Substitutions in a minibinder against ThiS

Target, the bacterial thiamine biosynthesis protein ThiS: MKIFINNQPEELTQPQPVSAILNLLQVQHTRGLAIAVNNQIVPKTNWQAHLLQDNDKVTVIRATQGG

Starting binder, 82 residues: GPDEEGGYVILRFNIEIIIPKGILRFPNVPVTVPAKAAAKYPSLQARGELDVFPLEVQEALFRRSQELMRENQKRLAALKAQ

Predicted structure:
């Protein structure tokens, strides 16, 4: 199956939850992280339960407040 | 939508858009967020100690990041045309 992370294609060998994207991106902590699937934020409480589907569009951002 | 009676504030964020091969970094980005959502975690947000932002702030950050990606794509296309 294929997904898109910020418009870049990624191949998955099997269905994976949103939380698996963190491993793929080598993200070691979730501080300031926001993940959207198909233009909708997936709350952190749902990252392990939300299964990615073929052609899902994923956006991963990290933000820190400051100047 | 946000509670219009609560109003909005502008906060500044360093935003990273994470892709498999790297990170697009946008420093000091102004982001308009609902004032009530911003008031929940002001000190933790300033120090980066908050694990995740309130959902309404995450939505504002997402919308702003989409604008940044579109602006970045236009800038790259203009450079390739030179």
């Amino acid at each position: 199956m294929k997904i898109f992370i910020n418009n870049q294609p990624e191949e998955l060998t099997q269905p994976q939850p949103v939380s698996a994207i963190l491993n793929l991106l080598q993200v070691q902590h979730t501080r300031g992280l926001a993940i959207a699937v198909n233009n909708q934020i997936v709350p952190k409480t749902n990252w392990q339960a939300h299964l990615l589907q073929d052609n899902d569009k994923v956006t991963v951002i990290r933000a820190t407040q400051g100047g | 939508g946000p509670d219009e009676e609560g109003g909005y504030v502008i906060l500044r964020f360093n935003i990273e858009i994470i892709i498999p091969k790297g990170i697009l970094r946008f420093p000091n980005v102004p982001v308009t967020v609902p004032a009530k959502a911003a008031a929940k975690y002001p000190s933790l947000q300033a120090r980066g100690e908050l694990d995740v932002f309130p959902l309404e702030v995450q939505e504002a950050l997402f919308r702003r990041s989409q604008e940044l990606m579109r602006e970045n794509q236009k800038r790259l296309a203009a450079l390739k045309a030179q």

The site ran along a target strand (T59 to Q65) and its glycine tail, flanked by target N6, Q8 and L25 in one region and G32, A34, I41 and K44 in another. The binder's first strand paired with this segment through backbone hydrogen bonds, while a loop and the second helix covered the neighbouring surface. All structures and effects were predicted, and none was measured. Each variant was compared with the baseline, the best design up to that point.

1. Carrying D51E, the binder formed a predicted interaction that roughly matched that of the baseline. The longer acid kept this loop position's hydrogen bond to target T30, backbone bond with G32 and salt bridge with K44, suggesting that either carboxylate could serve. D51 was retained.

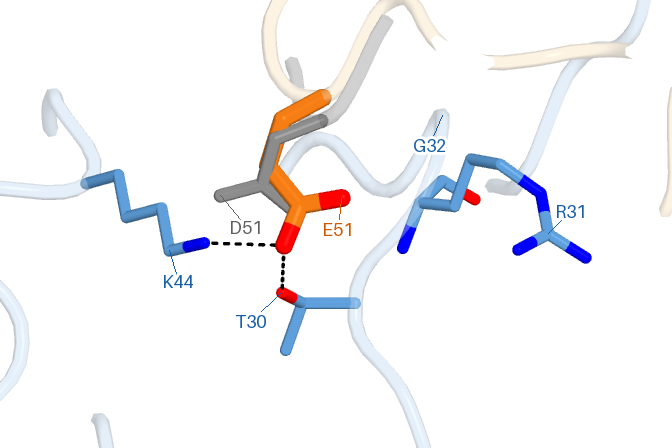
D51E near target T30, G32 and K44, with the old side chain gray, the new one orange and target residues blue. The close-ups each come from a single predicted structure, whose polar contacts are dashed; a bond that most other predictions lack is treated as absent in the text.

2. The binder bearing F53L was modelled to engage the target about as tightly as the baseline did. In the loop, phenylalanine had rested against target G32 and A63, which the smaller leucine only grazed. New hydrogen bonds from binder N14 and N28 to the target backbone may have compensated. F53 stayed.

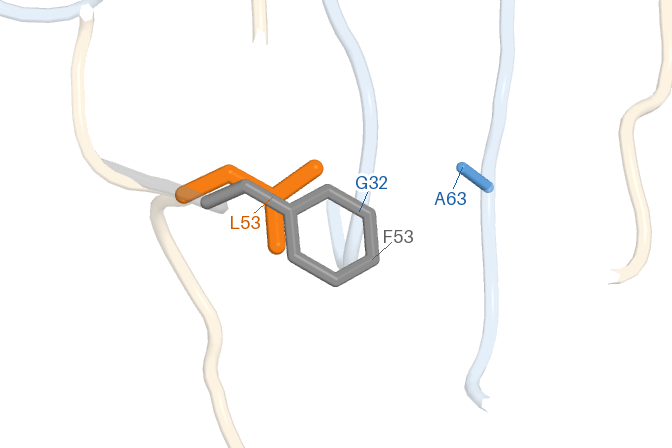
F53L beside target G32 and A63.

3. F13M, in the binder's first strand, left predicted binding essentially as it was. Methionine lay against target A63, T64 and Q65 just as the ring had, so aromatic character appeared unnecessary there. The baseline was kept.

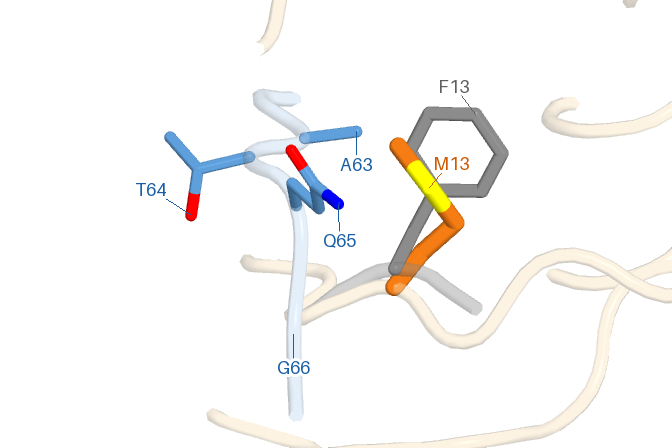
F13M alongside target A63 to G66.

4. With I18L, the binder was predicted to perform like the baseline, which remained in place. Leucine preserved the strand's backbone bonds to target N6 and V60 and its packing with L25 and V60, and also reached I61. This nonpolar patch seemed to accept either aliphatic shape.

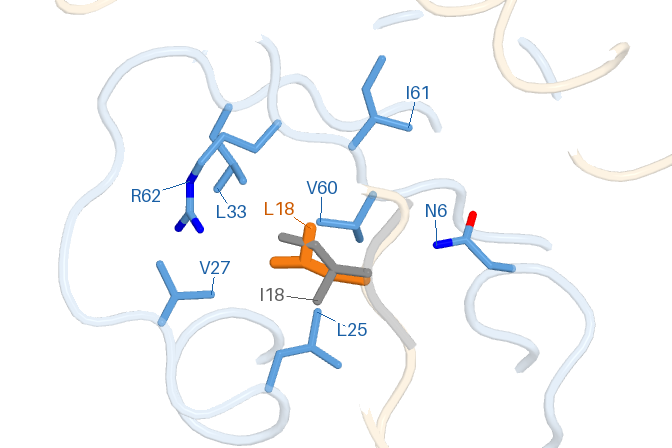
I18L among target N6, L25, V60 and I61.

5. Carrying F13H + I18W, the binder was severely impaired in predicted binding, and the pair was dropped. The variant could not be placed reliably on the target, leaving its contacts unknown. Tryptophan may have been too bulky beside target L25 and V60, or histidine too polar beside A63, but the two strand substitutions were not separated.

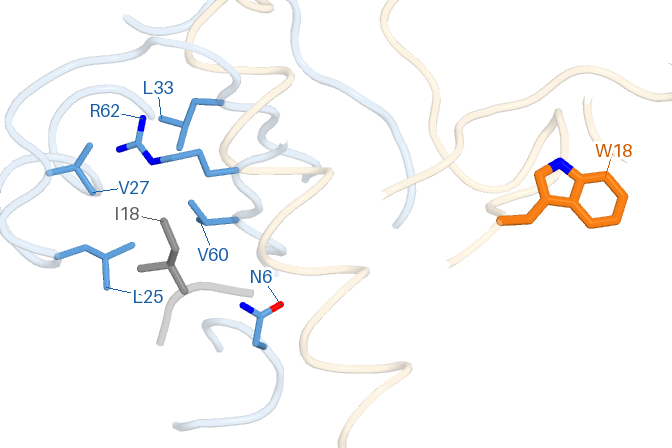
I18W, laid onto the earlier design's pose, near target N6, L25 and V60.

6. When the binder carried P42L + F53M, its predicted affinity rose. In the first helix, proline had made no steady contact, whereas leucine brushed target Q65. The loop methionine kept the packing with target G32 but not A63. Binder N28 gained a hydrogen bond to the backbone of target G67, while binder D51 lost its backbone bond with target G32. Replacing proline may have steadied the helix, although neither substitution could be credited alone. This variant became the baseline.

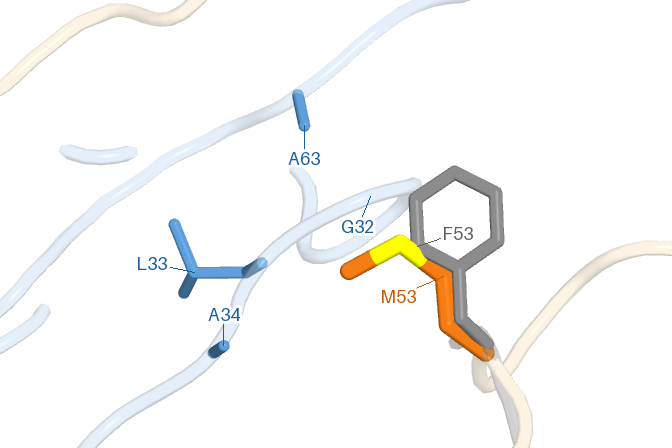
F53M beside target G32, L33, A34 and A63.

7. Carrying F13Y + D51Y, the binder formed a weaker computed interaction than the baseline and was set aside. On the strand, Y13 extended the packing from target A63 to T64 and Q65. In the loop, Y51 gave up the salt bridge with target K44 and found no lasting partner, and binder N28 lost its bond to target G67. The missing charge pair was a plausible cause.

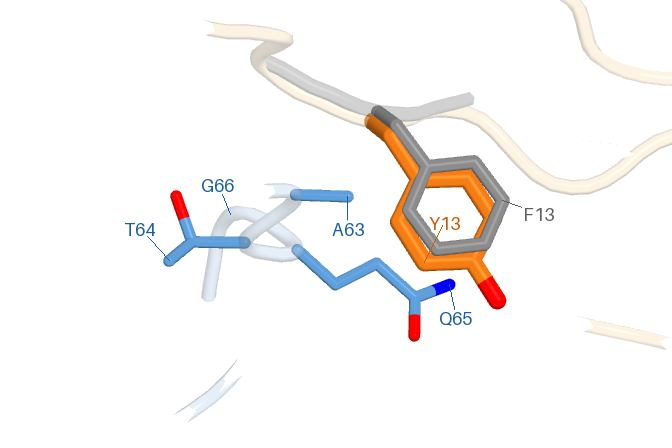
F13Y alongside target A63 to G66.

8. The binder bearing I15D + Q66H was predicted to engage the target far less tightly than the baseline did. In the second helix, H66 replaced glancing contacts with a hydrogen bond to target N39 and packing against T59. On the strand, I15 had skimmed target R62, and D15 only skimmed I61 and R62. Binder F62 and S65 lost contact with target N39 and I61, respectively. A poorly paired charge near nonpolar surface may have contributed. Neither substitution was kept.

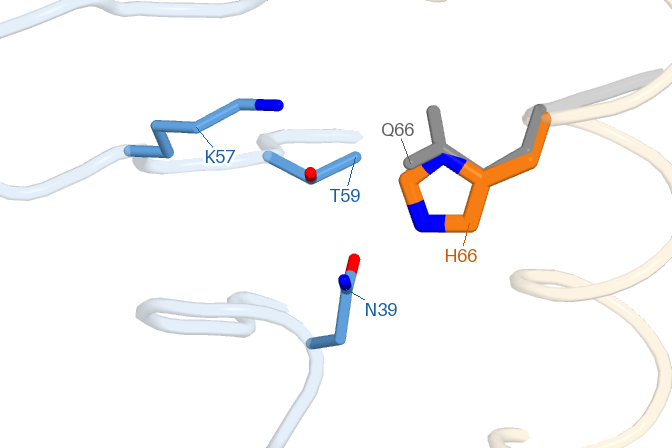
Q66H near target N39, K57 and T59.

9. N14S, in the first strand, left modelled binding about the same and was not adopted. Serine kept the backbone bond with target T64 and added packing and a hydrogen bond at G67. Binder N28 lost its own bond to that glycine, so one contact may simply have replaced another.

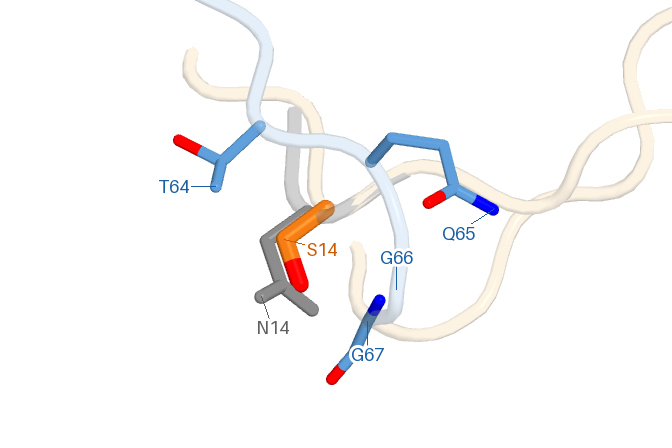
N14S beside target T64 to G67.

10. With K80A, the binder outperformed the baseline in predicted binding. Lysine, near the end of the second helix, had held no steady contact, whereas alanine settled against target Q8. Binder P20 meanwhile lost contact with target I5. A small, helix-favoring side chain may have allowed a closer approach. This variant became the baseline.

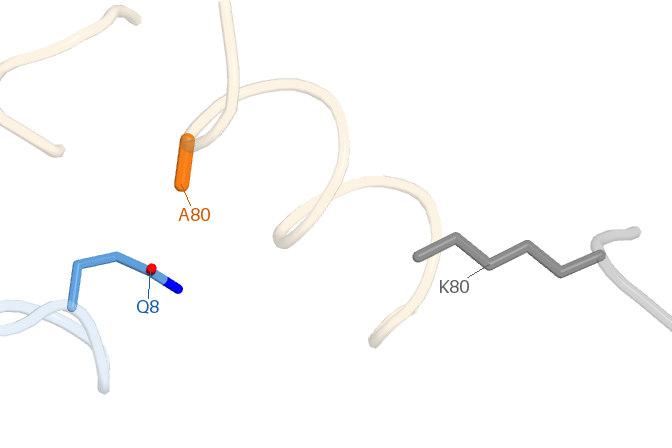
K80A near target Q8, with the old binder laid onto the new pose.

11. Carrying L76V, the binder was impaired in computed binding. Leucine in the second helix had lightly touched target N6 and Q8. Valine held neither, and binder A80 lost its packing with target Q8, although binder P20 and Q66 gained contacts. Shorter and branched near the backbone, valine may have suited this helix poorly. L76 stayed.

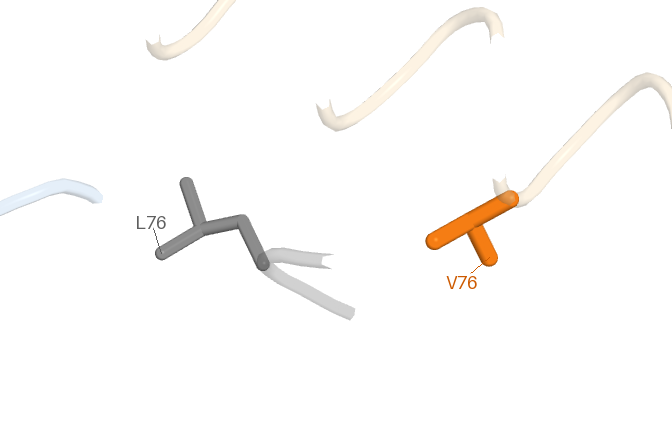
L76V, with the old binder laid onto the new pose and no target residue close enough to draw.

12. When the binder carried Q58F + L76M, both in the second helix, its expected affinity fell sharply. F58 lay against target A34 and I41 as glutamine had, while M76 lost the light contacts with target N6 and Q8. Binder Q45 and V52 parted from target Q65 and K44, respectively, although binder I18 and P20 gained packing. The rigid ring may have shifted the binder, but its role was not isolated. The pair was dropped.

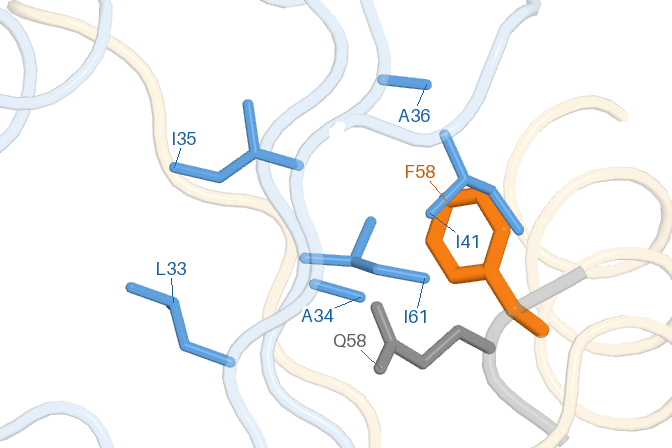
Q58F among target A34, A36, I41 and I61.

13. Carrying I18H + M69Q, the binder formed a weaker predicted interaction than the baseline, which was kept. H18 preserved the strand's backbone bonds and packing with target V60 but lost L25. In the second helix, Q69 exchanged packing against target N6 for a hydrogen bond to its backbone, and binder A80 left target Q8. Both substitutions added polarity, possibly at the cost of nonpolar burial.

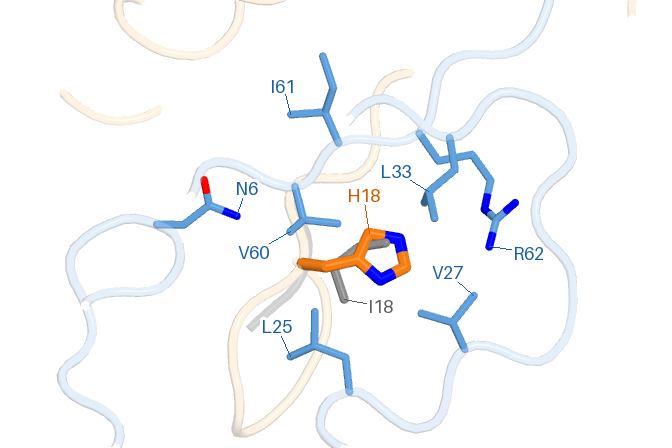
I18H among target N6, L25, V60 and I61.

14. The binder bearing L50F + L76F was modelled to engage the target about as tightly as the baseline did. In the loop, F50 turned a light touch on target R31 into packing, while the helical F76 grazed target Q8 but no longer N6. Gains at binder P20 and F62 may have balanced losses at binder Q45 and V52. Neither substitution was carried forward.

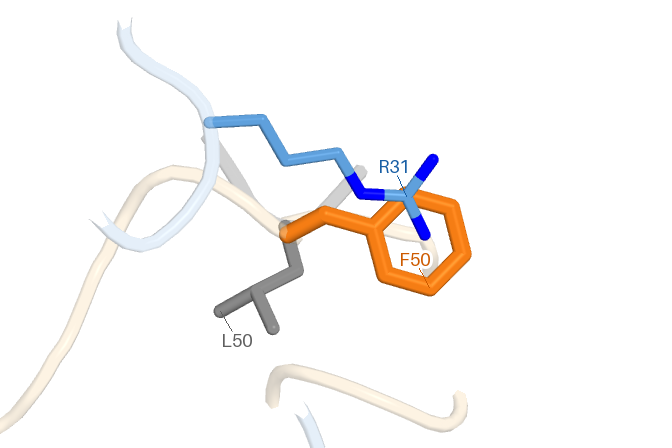
L50F beside target R31.

15. R12S + N14Y, in the first strand, left predicted binding much as it was and were not retained. Both positions kept their backbone bonds, with target G66 and T64, consistent with pairing that depended little on these side chains. Y14 added packing with target G67, while binder N28 and Q45 lost their hydrogen bonds to the target.

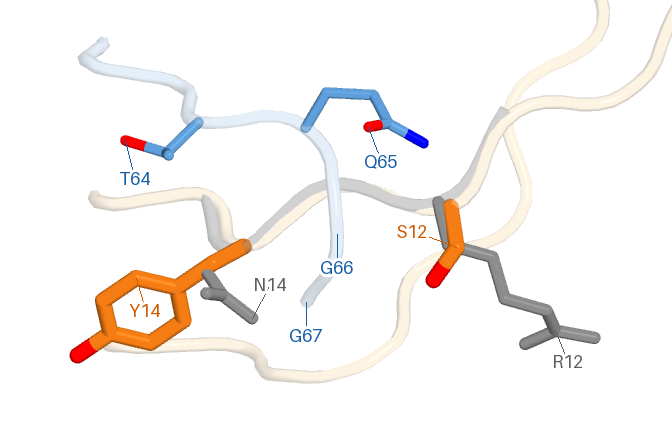
R12S + N14Y alongside target T64 to G67.

16. With I15Y, the binder was predicted to perform like the baseline. Isoleucine on the strand had scarcely reached target R62, whereas tyrosine lay against I61 and A63. Binder N28 and Q45 lost their bonds to target G67 and Q65, perhaps offsetting the added packing. I15 stayed.

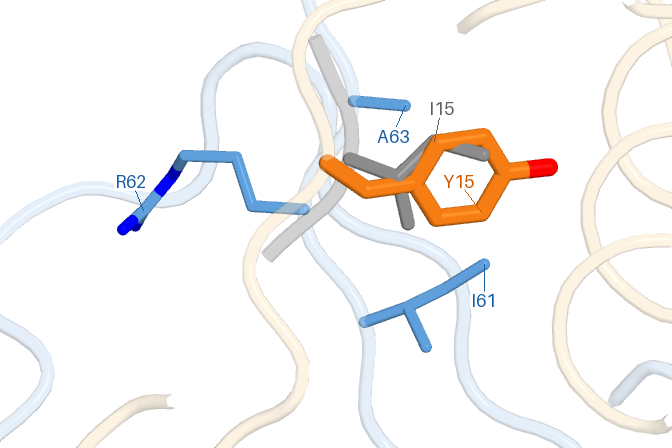
I15Y near target I61, R62 and A63.

17. Carrying M69L, the binder was essentially unchanged in computed binding, and the baseline stood. Leucine in the second helix covered target N6 as methionine had, and binder L76 gained packing with target Q8. Either nonpolar side chain appeared adequate.

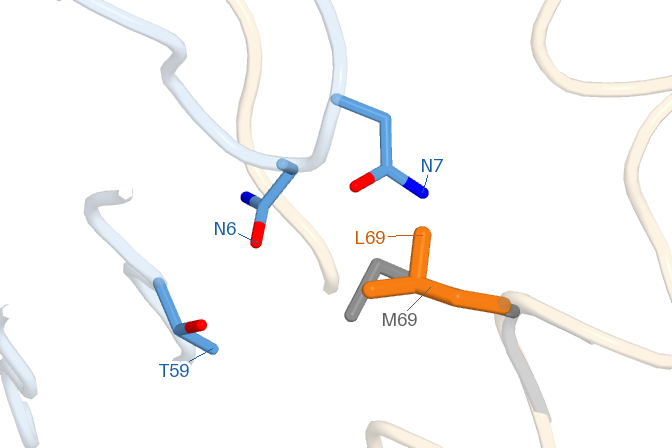
M69L near target N6, N7 and T59.

The best design carried P42L + F53M + K80A and was predicted to bind far better than the starting binder, with a confidently modelled interface.

Final sequence: GPDEEGGYVILRFNIEIIIPKGILRFPNVPVTVPAKAAAKYLSLQARGELDVMPLEVQEALFRRSQELMRENQKRLAALAAQ

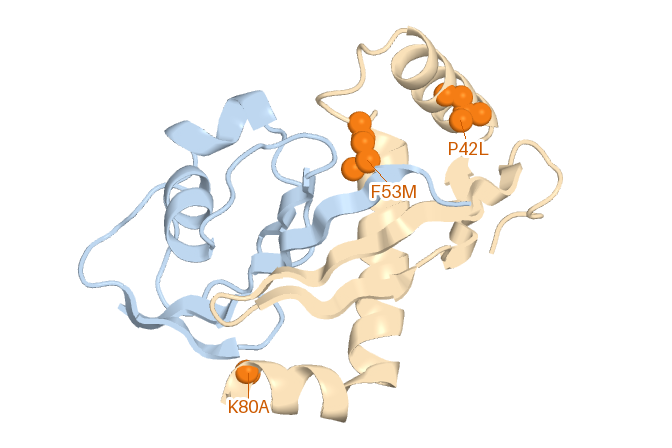
The final complex, with the target pale blue, the binder pale orange and side chains that differ from the start as orange spheres.

Overall, the predictions favored a binder strand whose positions 12, 14, 16 and 18 paired with the backbone of target G66, T64, R62 and V60, with binder E16 also forming a salt bridge to target R62. Positions 12 and 14 tolerated other side chains. Position 13 accepted phenylalanine or methionine against target A63, and position 18 accepted isoleucine or leucine against target L25 and V60.

Beyond the strand, the predictions favored an acid at binder position 51 facing target K44, and binder L42 together with M53. In the binder's second helix, L55, Q58, L61, F62 and S65 covered the surface around target A34, A36, I41, I61 and A63. Methionine or leucine at 69, leucine rather than valine at 76, and alanine at 80 suited the region around target N6 and Q8. The combinations to avoid were F13H + I18W, I15D + Q66H and Q58F + L76M and, less severely, F13Y + D51Y and I18H + M69Q. Although these effects were seen in pairs, they suggested keeping polarity and excess bulk away from the nonpolar patches and preserving the salt bridge to target K44.